A surface that mixes charges of both signs with exposed nonpolar groups poses a problem of matching: a binder has to cover the greasy parts without stranding a charge away from water. The site considered here, on a C-type lysozyme inhibitor domain-containing protein from Rhodobacterales, was such a surface, built from strands and adjoining loops. The binder was a nanobody. All structures and binding changes described here were predicted by a computational model, and none was observed in an experiment.

Target sequence: MRALAATVAFAALAACGDRSSVATYTCPRGPDLTVEYSDAGATLYFPDGRSELLPRPDPERPNLYAKPGYRWSTGGRDGRLDQGSASYICDQMRG

Starting nanobody: EVQVVESGGGLVQPGGSLRLSCAASGFTFSFISYDMGWYRQAPGNQHERVAIIFDNGNANYPDSVKGRFTISRDNAKNTGYLQMNSLKSEDTAVYYCATFVFYSSGRLEKYWGQGTQVTVSS

Predicted complex (target, then binder):
Amino acid sequence: MRALAATVAFAALAACGDRSSVATYTCPRGPDLTVEYSDAGATLYFPDGRSELLPRPDPERPNLYAKPGYRWSTGGRDGRLDQGSASYICDQMRG
Amino acid sequence: EVQVVESGGGLVQPGGSLRLSCAASGFTFSFISYDMGWYRQAPGNQHERVAIIFDNGNANYPDSVKGRFTISRDNAKNTGYLQMNSLKSEDTAVYYCATFVFYSSGRLEKYWGQGTQVTVSS
Repeated sequence: MRALAATVAFAALAACGDRSSVATYTCPRGPDLTVEYSDAGATLYFPDGRSELLPRPDPERPNLYAKPGYRWSTGGRDGRLDQGSASYICDQMRG
Repeated sequence: EVQVVESGGGLVQPGGSLRLSCAASGFTFSFISYDMGWYRQAPGNQHERVAIIFDNGNANYPDSVKGRFTISRDNAKNTGYLQMNSLKSEDTAVYYCATFVFYSSGRLEKYWGQGTQVTVSS
């Protein structure tokens, strides 16, 4: 009974769990970003505490996340942030 | 596959100038645009980006080279240039060009060149 409940709790945590991943980026001359990737898209966390959820506007373009005023394009450990007219090339931090 | 080739490195005295070139080729029909950056690495150091130029022509530089280095691009030739003036011994490094290619799939891919040595010594 207790071992079964503990097993279900661990399985439930894993099953309900982390459908997201988090990466941090340095963006020379731009904002350092923390990006959370999930089924909903990419949530960009900015150094000033602001966050922006960027959906995937096109399912055939899985590396592109965008909404009006923002675009985030990814590949490997690289990213490009477009914020209005400003552009930044970002590198994922390895630690 | 995209290929990137640097040239123009060499030995120069302090206060001298060099112009590096970065020729990119092998773009497929699926690419949309690319950005171009210059990086350098001295022995025992991590690499440092010293210039980037975006597809719209905007460029930026770290403080260590601002006012001395100028990046430019000739889109007809898919070639970028790094003009390095007022060179100092601390600019001695292997210089690498990178292109950041954006594809119609939304994918970003980075392609490095082989590097070109710049040595500033009297």

Residues were numbered sequentially along each chain, without an antibody numbering scheme. At the start, binder D35 in CDR1 and D55 in CDR2 formed salt bridges with target R80, while binder I52, F54 and F100 gathered around target I89. CDR3 reached target R61 and the stretch from S73 to R80. From the framework, R49 lay against target P28 and hydrogen-bonded to the backbone of I89, and D63 paired with target R29, which also had the like charge of binder K66 nearby. Each variant was made from the best design so far, the working design, and compared with it.

Changing F to Y at position 100 and L to F at position 108, both in CDR3, was expected to give a weaker binder. F100 had rested on target D78 and I89, and L108 on target T74, D78 and G79, with a hydrogen bond between its backbone and that of T74. The variant could not be placed reliably, so crowding by the larger side chains was only a possibility.

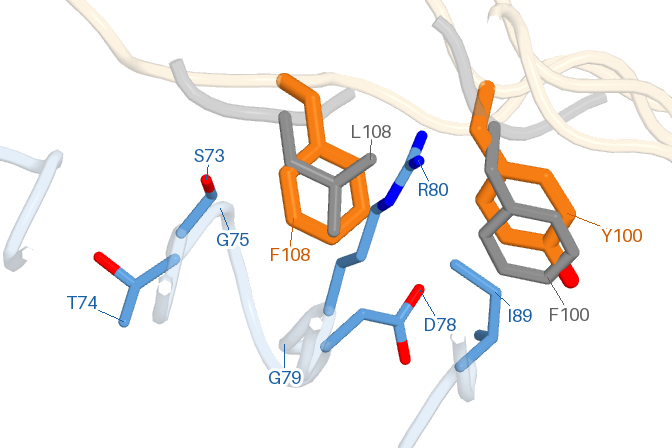
F to Y at position 100 and L to F at position 108, with old side chains gray, new ones orange, and target residues including T74, D78 and I89 blue. Each close-up shows one of several predicted models, with close polar atoms joined by dashes; the text counts only contacts that most of the models share.

With R to S at position 107 in CDR3, the nanobody was expected to be a weaker binder. R107 had only grazed target N63 and T74, and the variant had no dependable pose, so the contacts left the loss unexplained.

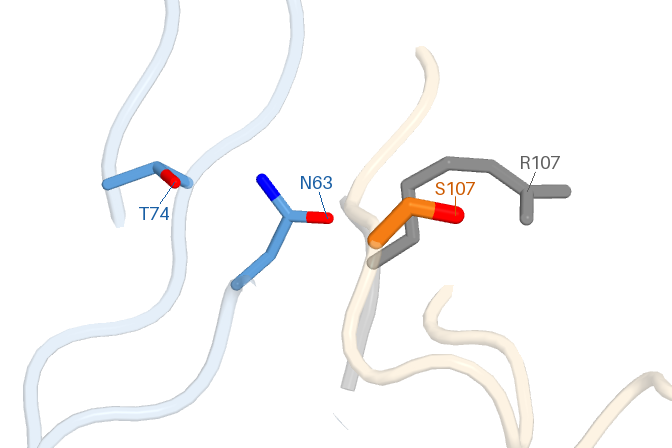
R to S at position 107, beside target N63 and T74.

The variant with N to Q at position 60 in CDR2 was expected to be a much stronger binder, and it became the working design. Both amides lay against target R29, but glutamine added a hydrogen bond to the backbone of target S87. Its extra methylene probably supplied the reach that asparagine lacked.

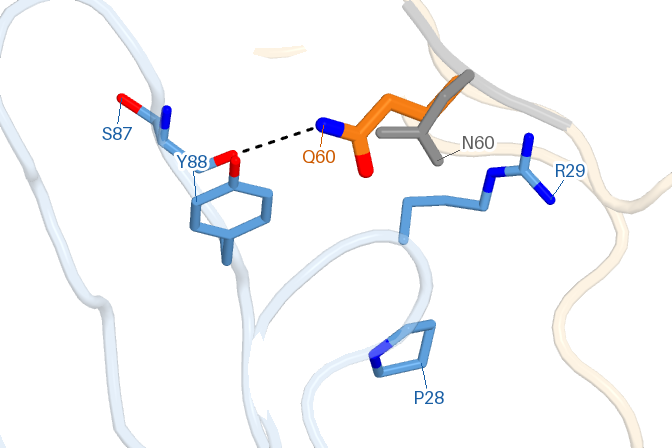
N to Q at position 60, with target P28, R29, S87 and Y88.

A change of D to T at position 55 was expected to make a weaker binder. The salt bridge to target R80 gave way to a marginal contact, as a neutral hydroxyl replaced the carboxylate. Binder F102 picked up contact with target S73, apparently too little to compensate.

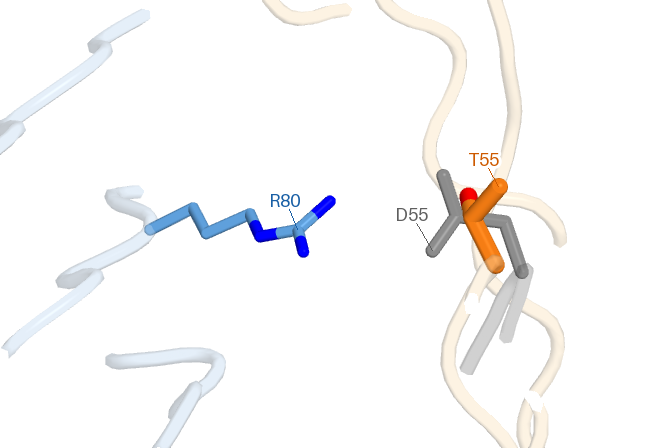
D to T at position 55, beside target R80.

F to Y at position 102 and K to R at position 110, both in CDR3, produced what was expected to be a stronger binder, and both were carried forward. Either ring lay against target R80, and either cation packed and formed a salt bridge with target D78. Arginine's broad guanidinium may have suited the carboxylate better, but the contacts were unchanged in kind and neither change could be credited alone.

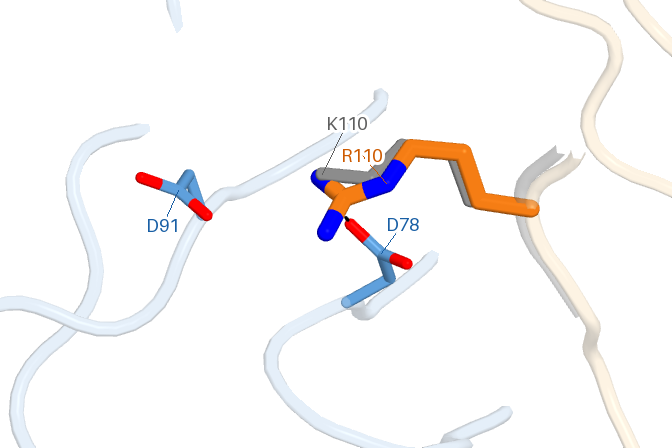
K to R at position 110, with target D78 and D91.

Combining F to M at position 54 in CDR2 with L to F at position 108 was expected to yield a much weaker binder. Methionine still covered target S87, Y88 and I89, though without a flat ring. F108 spread onto target R80 and I89 but lost the backbone hydrogen bond to T74. The wider contact, and a new hydrogen bond from binder Y102 to target R80, seemed not to repay what was given up.

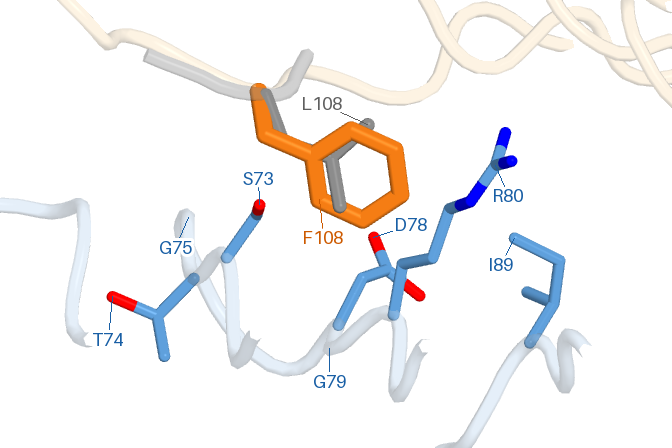
L to F at position 108, among target T74, D78, G79, R80 and I89.

The variant carrying F to N at position 100 and G to K at position 106 was expected to be a much weaker binder. No trustworthy pose emerged. Asparagine removed the ring that had covered target D78 and I89, while lysine put bulk and positive charge where a CDR3 glycine had skimmed target R61, N63, L64 and T74. Either could have been costly.

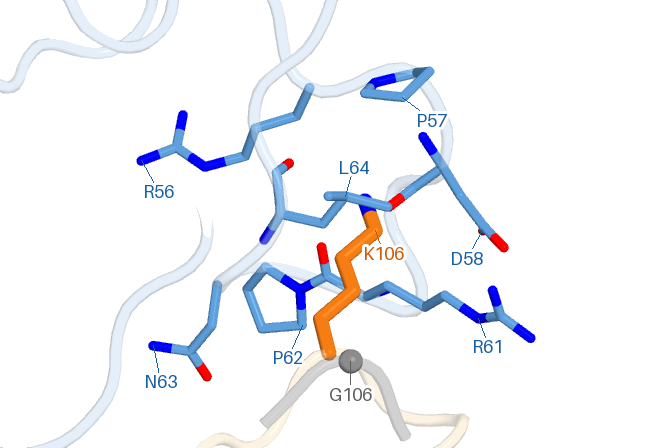
G to K at position 106, laid onto the earlier design's pose near target R61, N63 and L64.

After changes of D to N at position 35 and Y to L at position 61, the nanobody was expected to be a much weaker binder. N35 held target R80 by a hydrogen bond in place of a salt bridge. Binder position 61, in CDR2, only brushed target R29 before and after, and binder R107 gained contact with target N63. The lost charge was the likelier cause, though it was not tested alone.

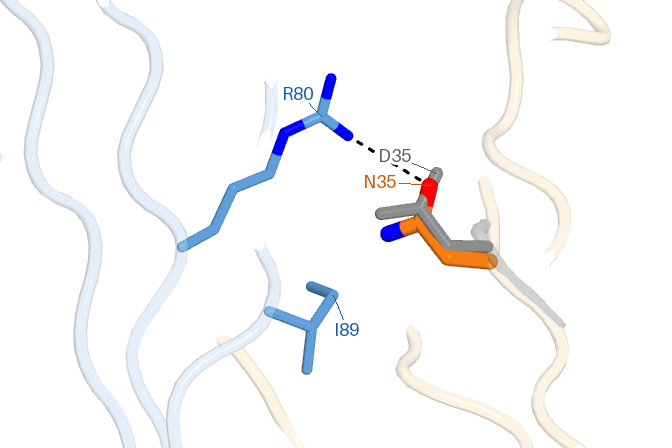
D to N at position 35, with target R80 and I89.

D to K at position 35, together with S to D at position 104 in CDR3, was expected to give a much weaker binder. The first change set a cation where an acid had paired with target R80, which suggested repulsion. S104 had made a backbone hydrogen bond to target R61, whose fate was unknown because the variant's placement was uncertain.

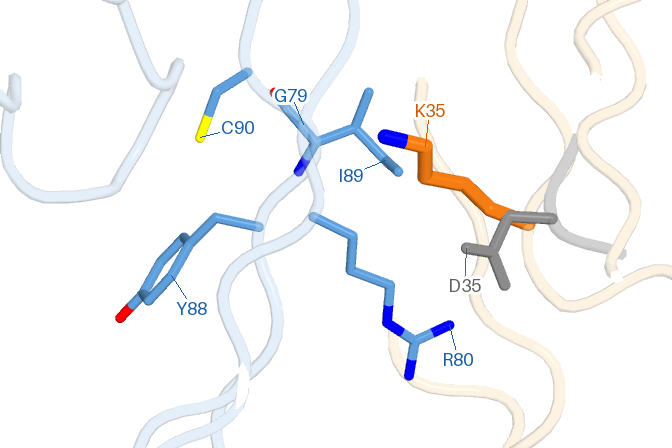
D to K at position 35, laid onto the earlier design's pose near target R80, Y88 and I89.

Pairing Q to N at position 60 with L to F at position 108 was expected to make a much weaker binder. N60 kept its contact with target R29 but no longer bonded to the backbone of S87. F108 lay on target T74, G75, D78 and G79, again without the backbone bond to T74. Each change thus removed a link to the target's main chain, and both plausibly contributed.

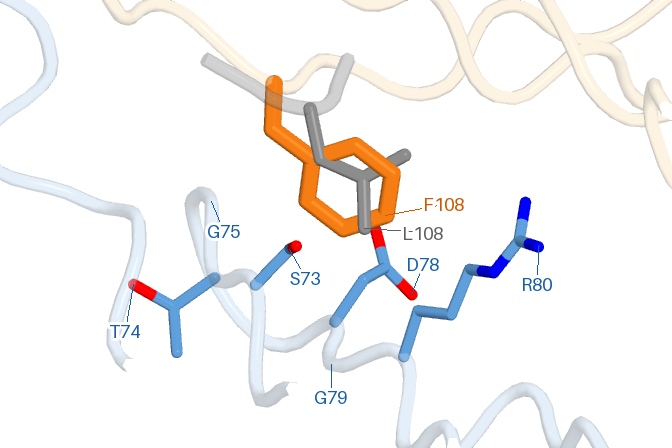
L to F at position 108, with target T74, G75, D78 and G79.

With Y to R at position 61 and S to G at position 105 in CDR3, the variant was expected to be a weaker binder. Both positions stayed peripheral, the first near target R29 and the second near target E60, R61 and now P62. Binder R49 gained packing on target I89, and binder K66 no longer sat close to target R29. These seemingly helpful shifts did not account for the result.

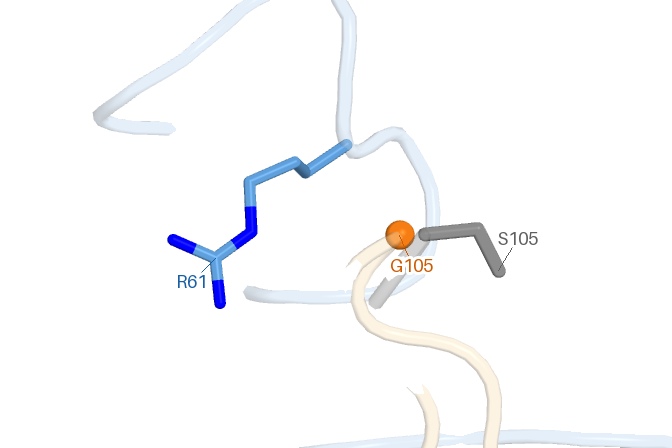
S to G at position 105, beside target R61.

Changing Q to W at position 60 was expected to produce a much weaker binder. Glutamine had touched target R29 and bonded to the backbone of S87, whereas the tryptophan variant could not be positioned with confidence. A large, rigid indole was probably unable to reproduce the fit of a slender amide.

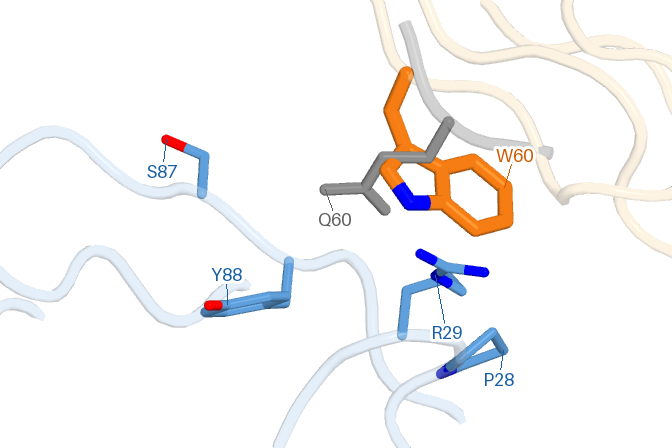
Q to W at position 60, with target P28, R29, S87 and Y88.

The variant with F to H at position 54 and R to N at position 110 was expected to be a much weaker binder. Its pose was unresolved. Histidine offered a smaller, more polar ring to target S87, Y88 and I89, and asparagine had no charge to pair with target D78, so both contacts may have suffered.

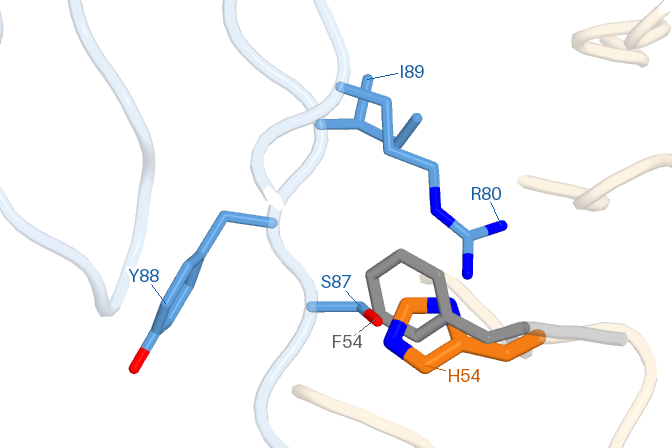
F to H at position 54, laid onto the earlier design's pose near target S87, Y88 and I89.

Two CDR2 changes, I to K at position 52 and D to G at position 55, were expected to give a much weaker binder. Lysine brought charge to a nonpolar contact with target I89, and glycine removed a partner of target R80. Both were plausible causes, but no reliable pose was available to check them against.

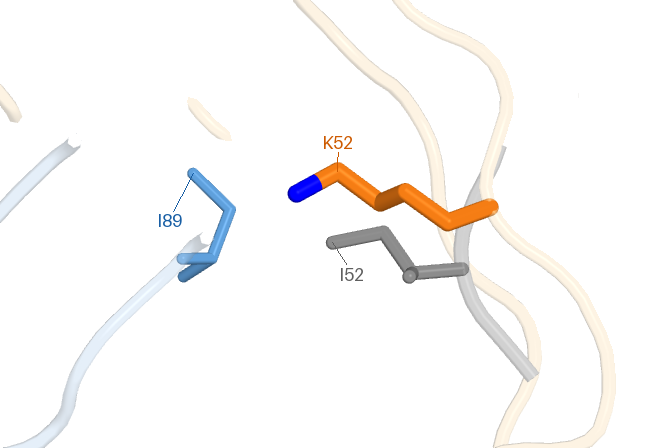
I to K at position 52, beside target I89.

When D to M at position 35 accompanied S to Q at position 104, the result was expected to be a much weaker binder. Methionine lay against target R80 and I89 with no salt bridge, while Q104 kept the backbone hydrogen bond to target R61. Binder Y102 left target R80 to pack and hydrogen-bond with S73, and binder R107 settled on target N63. Nonpolar contact appeared a poor substitute for the charge at position 35.

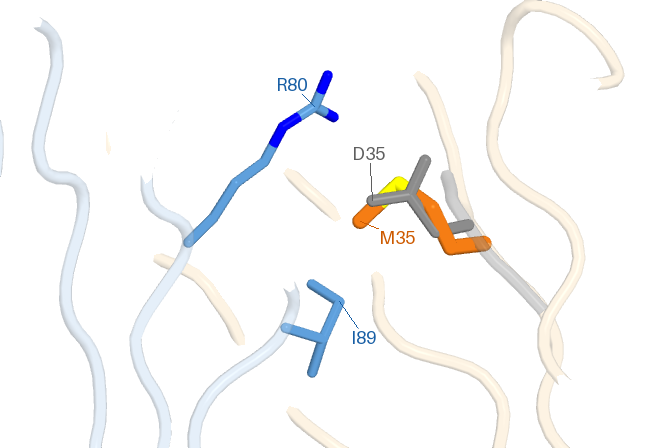
D to M at position 35, with target R80 and I89.

D to Q at position 55 with Y to W at position 102 was expected to yield a much weaker binder. Q55 made no lasting contact, and the ring at 102 moved from target R80 to L64 and R71. Target R80 thereby lost both a salt bridge and an aromatic neighbour, which probably outweighed the new packing.

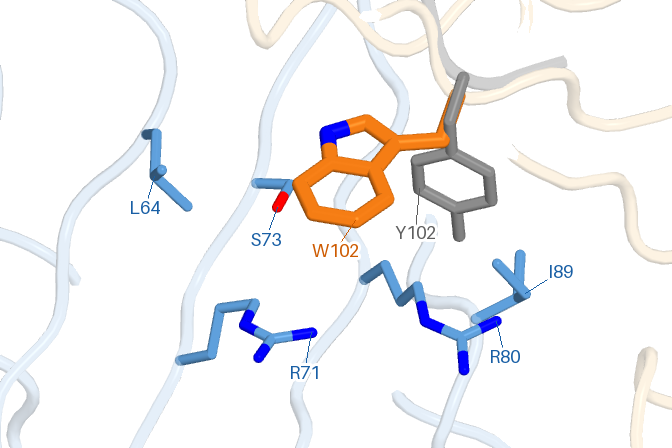
Y to W at position 102, among target L64, R71, S73 and R80.

The variant carrying Y to E at position 102 and S to D at position 105 was expected to be a stronger binder, and it became the working design. Glutamate gave up the ring's contact with target R80 for a salt bridge with R71 and a hydrogen bond to S73. D105, like the serine before it, only skimmed the target loop around E60 and R61. The new polar contacts were the likelier explanation, although the two changes were not separated.

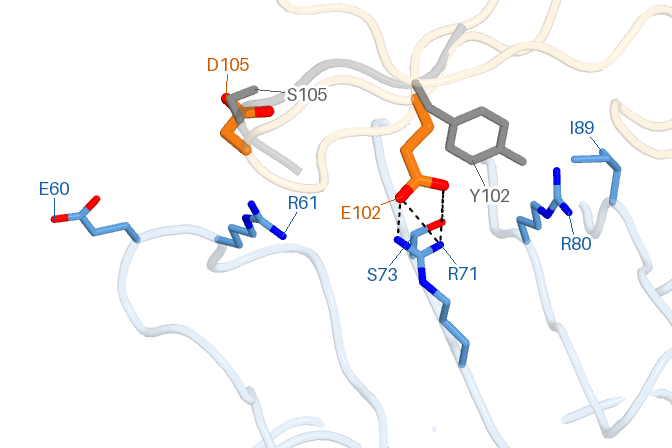
Y to E at position 102 and S to D at position 105, with target E60, R61, R71, S73 and R80.

With R to Q at position 107, the nanobody was expected to be about as strong a binder as before, and the working design kept arginine. Glutamine lightly touched target N63 and T74, as arginine had, and also G75. This suggested that positive charge was dispensable here, at least in this design.

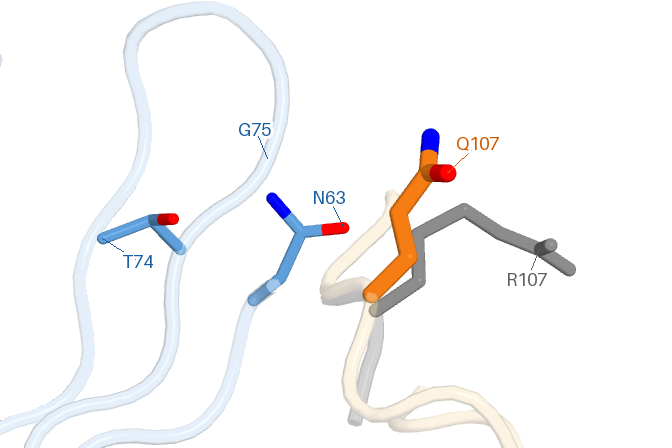
R to Q at position 107, near target N63, T74 and G75.

A change of R to N at position 110 was expected to make a much weaker binder. Asparagine still lay against target D78 and hydrogen-bonded to it, but the salt bridge was gone. Because this change came alone, it gave good grounds to infer that a neutral hydrogen bond could not replace the charge pair.

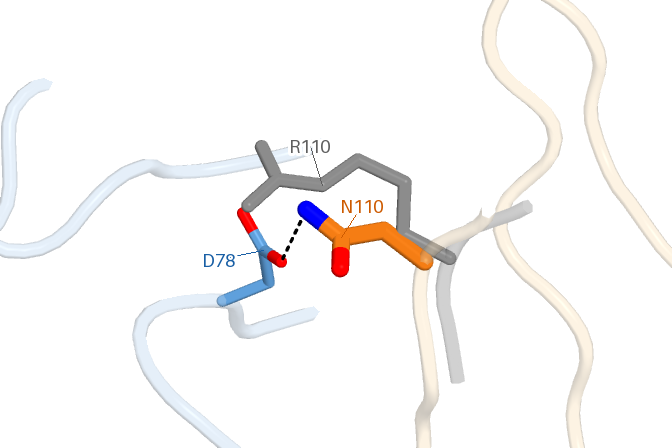
R to N at position 110, beside target D78.

The best design overall carried N to Q at position 60, F to E at position 102, S to D at position 105 and K to R at position 110. It was expected to be a much stronger binder than the start, and its interface was modelled with confidence.

Final nanobody: EVQVVESGGGLVQPGGSLRLSCAASGFTFSFISYDMGWYRQAPGNQHERVAIIFDNGNAQYPDSVKGRFTISRDNAKNTGYLQMNSLKSEDTAVYYCATFVEYSDGRLERYWGQGTQVTVSS

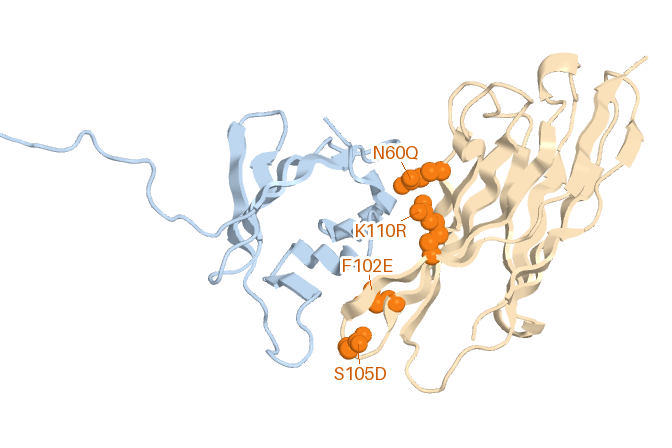
The whole final complex, with the target pale blue, the binder pale orange and the side chains that differ from the start as orange spheres.

The predictions favored a binder that met this target's charges with opposite ones: aspartates at 35 and 55 for target R80, glutamate at 102 for target R71 and neighbouring S73, and a cation at 110, arginine in the best design, for target D78. They also favored hydrogen bonds to the target's main chain, from glutamine at 60 to S87 and from the backbone of leucine at 108 to T74. Nonpolar binder residues I52, F54 and F100 stayed around target I89, although they were only ever varied alongside other changes. The changes to avoid, by these predictions, were neutralizing or reversing the charges at 35, 55 and 110, putting a shorter or much bulkier side chain at 60, and probably placing phenylalanine at 108 or polar groups in the cluster around target I89.